User: The target is flavodoxin from Vibrio: MSITSLPISDIKNQWLFQHVDVKFPTKESLVGKALYQARLSQAEYRNWSEHKANPVEIFAPDDVYLVDFHRLTVMFSLLQSSWWSDEKEKANVLEFFTQIILSDPCELYVGFIGGKPISAAIVTRSDDTLLVSDFACDHDLISQLNHSIETVRDSFIVDLIERKATTDSADISVYIELM
The starting binder is: NLIEKLLDPENFKKMMNEIENMSDEDQEEALEELYDGFLDYLDEVEEKINSGDYSKEELEELKDKLKRIDPKIIKIGIKIELLKKKIEKKKKAQ

A model of the two together, with the target as the first chain:
């Protein structure tokens, strides 16, 4: 089932936008927010159990990191900017994502292959619902793998869900965001 | 303290412009030093906040200072990563 509006996605978006809905935002971060919102309008949401994933074992246990310090935030933001090809748009989107202050209920993750950051996503938790959203990747590095971007995405999502499952005892409804 | 002066946006902009006039390799080295300097200053400010030695008003000023430090660390880090990619491409082209 594909969904264009989902309560947990509203939680993630409100969390993200509140970082620039402040008294003195940078002009660039507001332009970056508008660019992000335009892309977000194309998002579809799917229950993970209904998604026909074909993941492969790409990420070792030590290759996926919760973003908890500045260097990983830099890598996360650069990966997110890869969706925009125009250099001015990239710069404004970077300004938007670098306004994030790490806090609940959203966690940022970066995946590595060969010591290089290749994938990023946001994991949001609300009650018994989990959302994996904002998948981004290094397209050049993925082109060097023998796997599609969709296979890398699904493999990353599987790793993230498994990490969250080991910390929770209750049944959790998992949704994913697809662009 | 040099890092404290760079919290002023005009001073920061001037410093970043001066670095941009350097060779790619010298820029990367200068940016790494600046990055580490901002991290050291961040640690210093966090120690003051956690010390319990300051009034409510002084704590708010220190917390405001953190909000000004963080974005500069991130901005410098982005420039470092982009510059490393540029330098790596030049080495492969040779």
């Amino acid at each position: 089932m594909s969904i264009t509006s989902l309560p947990i996605s509203d939680i993630k978006n409100q969390w993200l936008f509140q970082h620039v809905d402040v008294k003195f935002p940078t002009k660039e971060s507001l332009v970056g927010k508008a660019l992000y919102q335009a892309r977000l309008s194309q998002a579809e949401y799917r229950n993970w159990s209904e998604h026909k994933a074909n993941p492969v074992e790409i990420f070792a246990p030590d290759d996926v990191y919760l973003v908890d310090f500045h260097r990983l935030t830099v890598m996360f933001s650069l990966l997110q900017s890869s969706w925009w090809s125009d250099e001015k748009e990239k710069a404004n989107v970077l300004e938007f994502f670098t306004q994030i202050i790490l806090s609940d209920p959203c966690e940022l993750y970066v995946g590595f292959i060969g010591g290089k950051p290749i994938s990023a996503a946001i994991v949001t938790r609300s009650d018994d619902t989990l959302l994996v959203s904002d998948f981004a990747c290094d397209h050049d590095l993925i082109s060097q793998l023998n796997h599609s971007i969709e296979t890398v995405r699904d493999s990353f999502i599987v790793d993230l869900i498994e990490r969250k499952a080991t910390t929770d005892s209750a049944d959790i409804s998992v949704y994913i965001e697809l662009m | 303290n040099l890092i404290e002066k760079l919290l002023d946006p005009e001073n920061f902009k001037k410093m970043m412009n001066e670095i941009e006039n350097m060779s790619d390799e010298d820029q990367e080295e200068a940016l790494e030093e600046l990055y580490d300097g901002f991290l050291d200053y961040l640690d210093e400010v966090e120690e003051k906040i956690n010390s319990g030695d300051y009034s409510k008003e002084e704590l708010e000023e220190l917390k405001d200072k953190l909000k000004r430090i963080d974005p500069k660390i991130i901005k410098i880090g982005i420039k470092i990563e982009l510059l490393k990619k540029k330098i790596e491409k030049k080495k492969k082209a040779q």
How does it sit?

Reply: All structures and binding effects here are computed; none comes from experiment. The binder lays its fourth helix against a largely helical target surface. Binder I74 packs against target H70, T73, V74 and T98, while I78 and L82 extend the hydrophobic contact over target V74, L78 and L94. Binder I73 leans on target H70, and D70 hydrogen-bonds to it. Target R71 forms salt bridges with binder E32 and E81, but also lies near the binder's positive K84.

User: What does P9→Y do?

Reply: It is predicted to boost binding. In the binder's second helix, P9 has no lasting target contact, whereas tyrosine reaches far enough to brush target T26. That small touch may help, as may removing a proline from a helix. This variant becomes the parent, the design that new substitutions are made on and compared with.

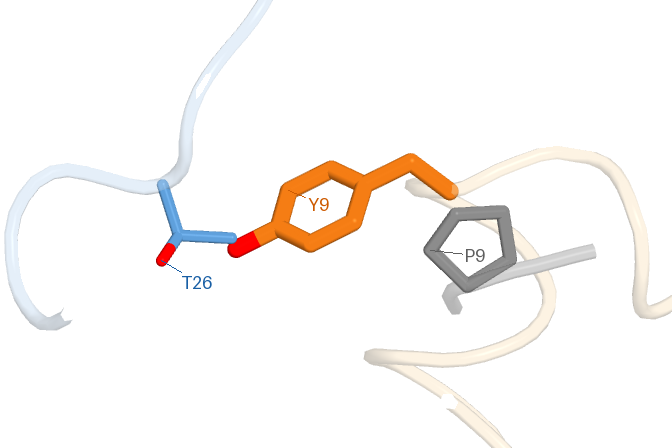
P9→Y near target T26, with the old side chain gray, the new one orange and target residues blue. Here and below, any dashes link polar atoms that lie close in one sampled model; the text follows the consensus of the predictions, so the two can differ.

User: What about L42→F with E81→S?

Reply: The modelled interaction gets weaker. In the third helix, phenylalanine rests against target H70, which leucine only grazes. In the fourth, serine gives up E81's salt bridge to target R71 and its packing against L78, keeping light touches on V74 and L78. Those losses could outweigh the added contact, though the two substitutions are not separated.

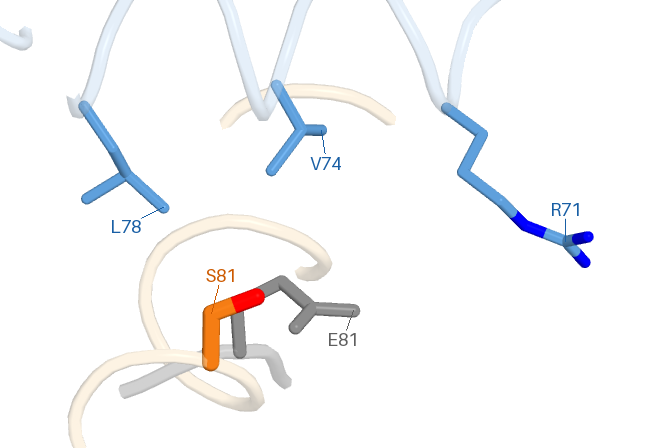
E81→S with target R71, V74 and L78.

User: And Y9→P with K84→F?

Reply: That is a large predicted loss, with no reliable placement of the binder. It removes the tyrosine beside target T26 and the fourth-helix lysine near target R71. Since the starting design docks with P9, suspicion falls on K84→F, even though relieving a like-charge pairing might seem useful.

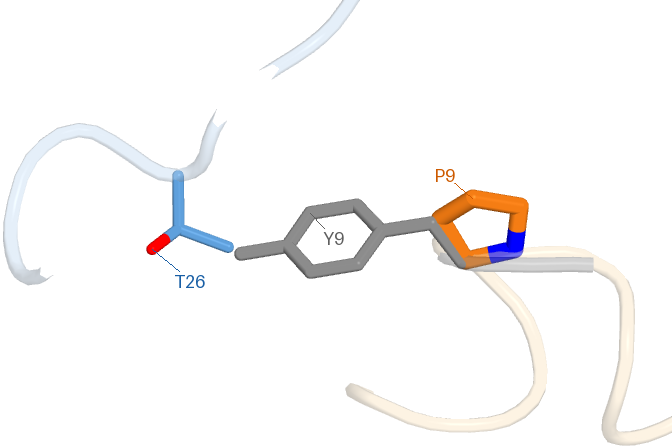
Y9→P near target T26, with the variant overlaid on the parent's pose.

User: How do Y35→R and E81→R fare?

Reply: The calculation strongly disfavors them and finds no convincing binding arrangement. In the parent, third-helix Y35 skims target H70 and R71, and E81 pairs with R71. Two new positive charges near that arginine plausibly repel it.

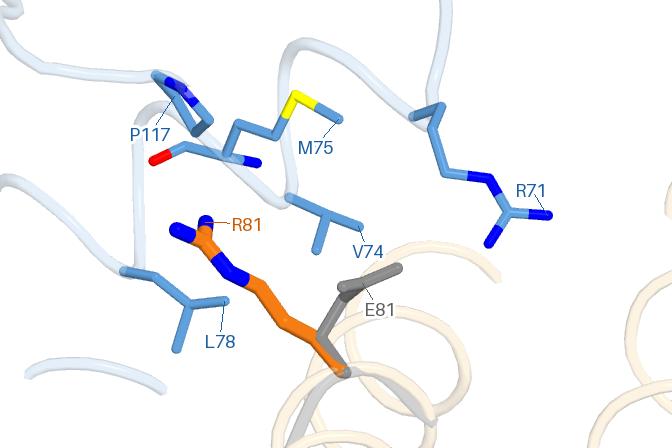
E81→R overlaid on the parent's pose, near target R71, V74 and L78.

User: What happens with I73→N and L82→F?

Reply: They are predicted to diminish binding sharply, leaving the docking uncertain. Both positions lie on the fourth helix, where I73 packs against target H70 and L82 against target L78. Polar asparagine may cover the histidine poorly, or phenylalanine may be too bulky; either could be responsible.

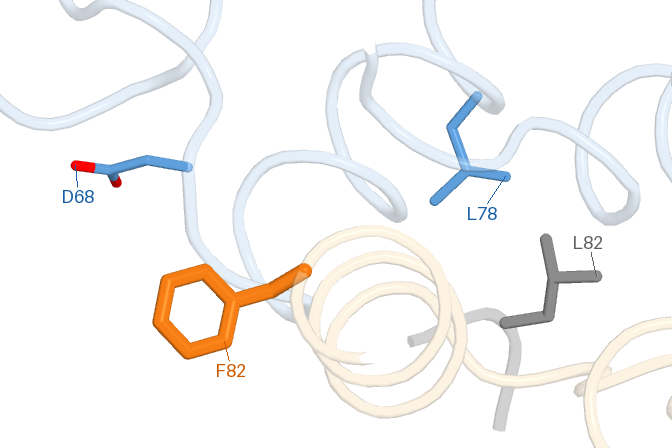
L82→F overlaid on the parent's pose, near target D68 and L78.

User: What about L39→A?

Reply: This substitution is predicted to be harmful. Third-helix L39 just reaches target H70, and alanine falls short, although binder Y35 gains a hydrogen bond to the backbone of target R71. The lost contact is small, so leucine may also support the binder's own packing.

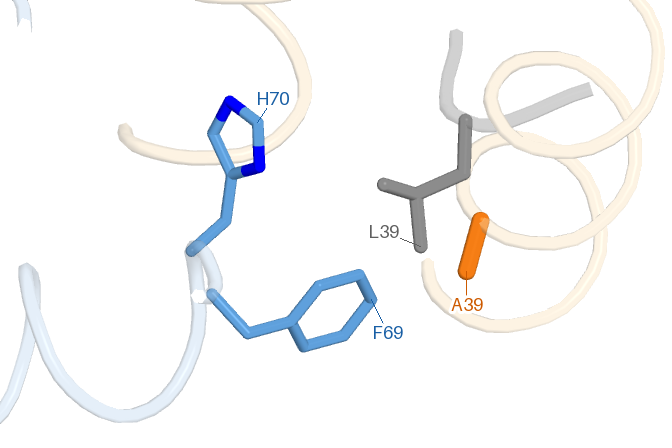
L39→A near target F69 and H70.

User: And E81→M?

Reply: The result is a predicted loss. Methionine keeps the packing against target L78 but cannot form the salt bridge with R71. With nothing else substituted, this suggests that glutamate's charge contributes in this parent.

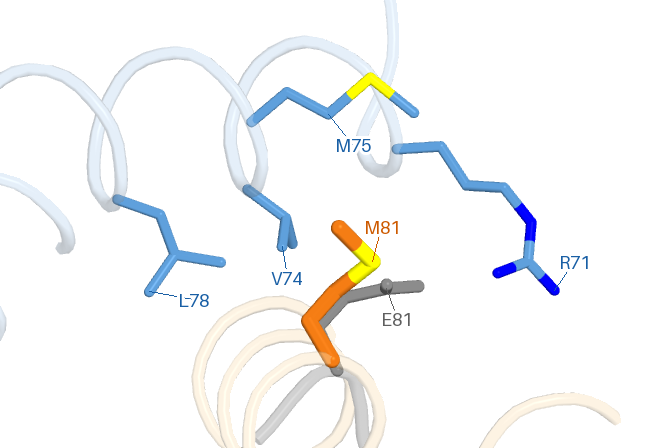
E81→M with target R71, V74, M75 and L78.

User: How does E81→D compare with the parent?

Reply: It is disfavored by the calculation. The binder adopts a different pose, in which aspartate pairs with target K90 and lies near the like-charged target D140, instead of meeting R71 and L78. Aspartate is one carbon shorter, so glutamate's reach seems to matter along with its charge.

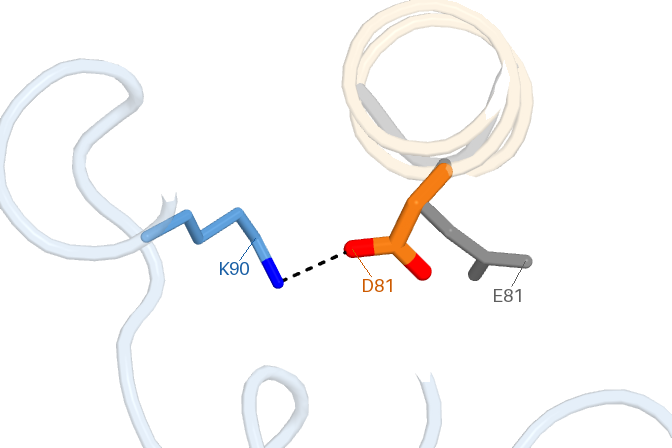
E81→D near target K90, with the parent overlaid on the new pose.

User: What do L42→V and I80→V do?

Reply: Together they weaken the modelled interaction. Shortening L42 removes its light touch on target H70, while position 80, on the fourth helix, has no persistent target contact with either residue. The contacts explain little here; valine's poorer fit in helices might contribute.

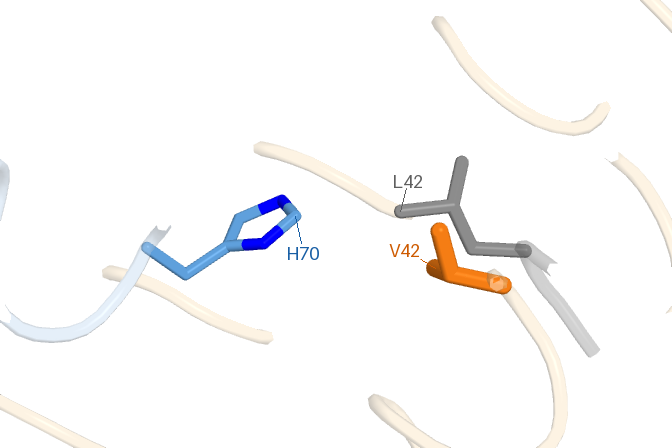
L42→V near target H70.

User: And K67→N with K75→R?

Reply: The pair is predicted to be harmless, with no clear gain. On the fourth helix, asparagine grazes target I101 much as lysine does, and arginine preserves K75's salt bridge with target E95. Binder Y35 also gains a hydrogen bond to the backbone of target R71. Either positive residue appears to serve at 75, and the parent stays as it is.

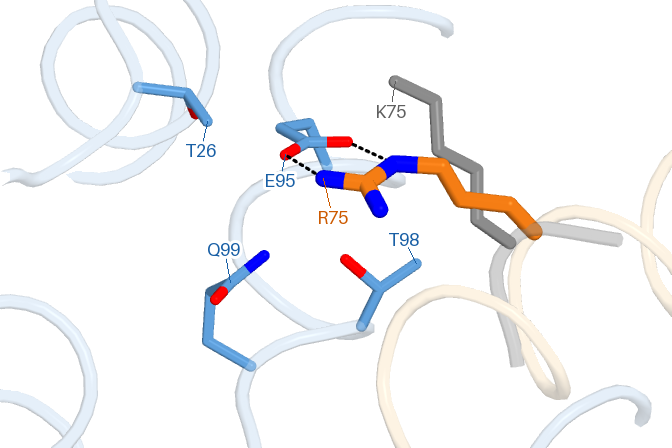
K75→R with target T26, E95, T98 and Q99.

User: What about I73→S with I74→S?

Reply: The modelled interaction gets far weaker, and no trustworthy pose emerges. In the parent, both isoleucines cover target H70, and I74 also meets T73, V74 and T98. Two small polar serines probably leave the center of the interface unfilled, though their separate shares are unknown.

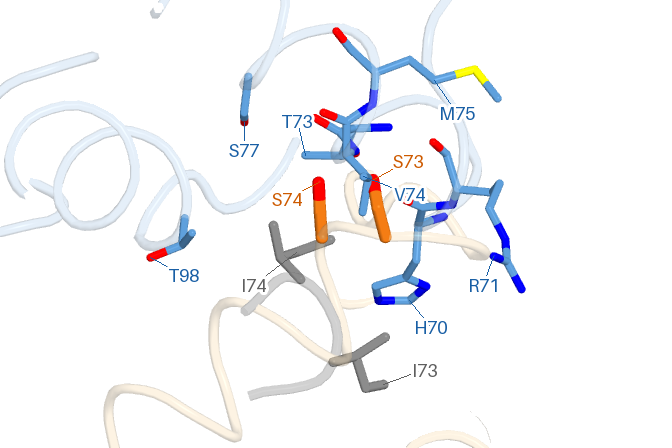
I73→S and I74→S overlaid on the parent's pose, near target H70, T73, V74 and T98.

User: How do K67→H and P71→A fare?

Reply: They bring a large predicted gain. Where K67 only brushes target I101, histidine packs against H19 and I101 and hydrogen-bonds to the backbone of Q99. Binder P71, also in the fourth helix, skims target T98 and Q99, whereas alanine settles against T98. Binder Y9 also gains a hydrogen bond to target E28.

Histidine's ring offers both a packing face and polar atoms, and alanine restores the backbone hydrogen that proline lacks, which may steady the helix. Neither can be credited alone. Both join Y9 in the new parent.

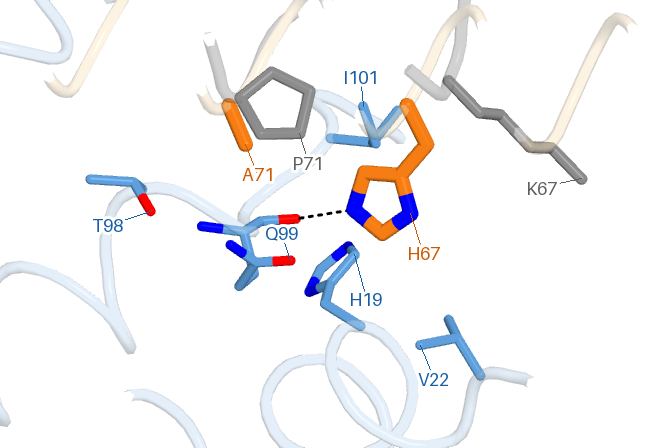
K67→H and P71→A with target H19, T98, Q99 and I101.

User: What happens with Y35→F and D70→S?

Reply: Predicted binding diminishes greatly. The pose changes: position 35 moves from grazing target H70 and R71 to packing against L78. Binder D70 hydrogen-bonds to target H70 and packs against I101, but serine merely brushes V74. Losing the tyrosine hydroxyl, the aspartate's charge or both may loosen the original alignment.

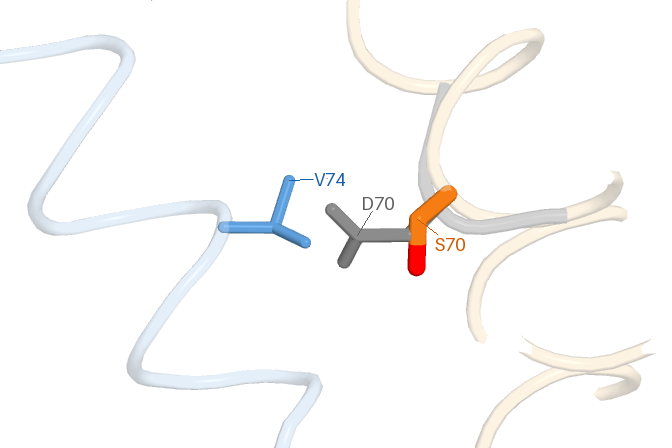
D70→S near target V74, with the parent overlaid on the new pose.

User: And L39→E with D70→S?

Reply: Predicted binding is essentially unchanged, so the parent is kept. Serine loses the hydrogen bond to target H70, only skimming it and T98, I100 and I101. Glutamate at 39, however, forms one where leucine made only light contact. Binder Y35 bonds to the backbone of target R71, and H67 gains contacts with Q99 but loses H19, while Y9 lets go of T26 and E28.

So D70→S can be tolerated. Glutamate may take over as the partner of target H70, or Y35→F may cause much of the previous variant's loss.

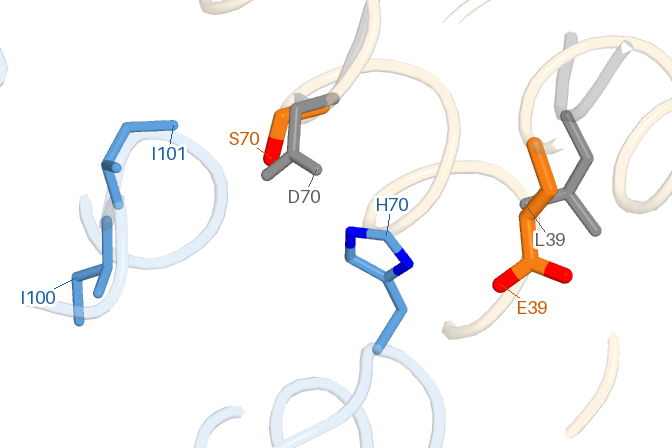
D70→S and L39→E with target H70, I100 and I101.

User: What about G77→K with I78→T?

Reply: These are predicted to be very harmful, and the binder has no dependable placement. In the parent's fourth helix, G77 lies just against target V74, and I78 packs against V74, L78 and L94. Lysine may crowd the interface, while smaller, more polar threonine may suit that hydrophobic patch poorly.

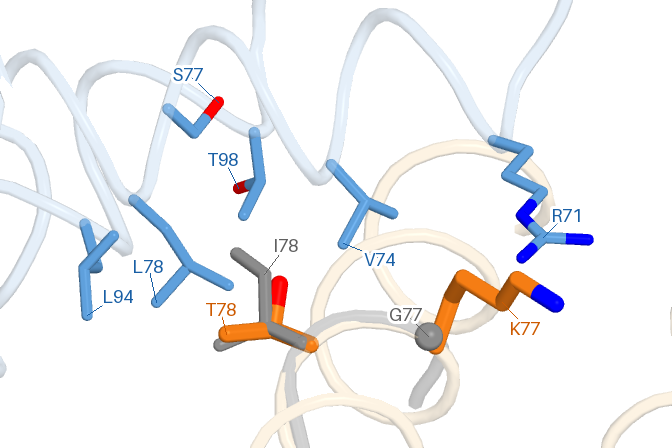
G77→K and I78→T overlaid on the parent's pose, near target V74, L78 and L94.

User: Which design is best overall?

Reply: The one carrying P9→Y, K67→H and P71→A, which has a confidently modelled interface and a large predicted gain over the start.
Its sequence is: NLIEKLLDYENFKKMMNEIENMSDEDQEEALEELYDGFLDYLDEVEEKINSGDYSKEELEELKDKLHRIDAKIIKIGIKIELLKKKIEKKKKAQ

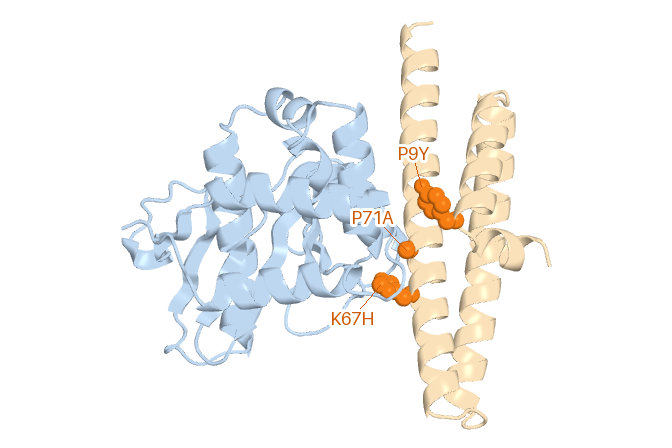
The final complex, with the target pale blue, the binder pale orange and side chains that differ from the start as orange spheres.

User: What does this target want from a binder?

Reply: The predictions favor a helix with aliphatic side chains at binder positions 73, 74, 78 and 82, covering target H70, T73, V74, L78, L94 and T98. They favor H67 with A71 against target H19, T98, Q99 and I101, and tyrosine at 9 beside target T26 and E28.

Polar partners complete the fit: an acid for target H70, from binder 70 or perhaps 39, and lysine or arginine at 75 for target E95. Glutamate is preferred at 81 over methionine or aspartate, although the final model shows only its packing against target L78, without the R71 salt bridge.

The calculations argue against alanine at 39 and phenylalanine at 84. From paired substitutions, they also caution against small polar residues in the hydrophobic center, a long side chain at 77 and added positive charge near target R71.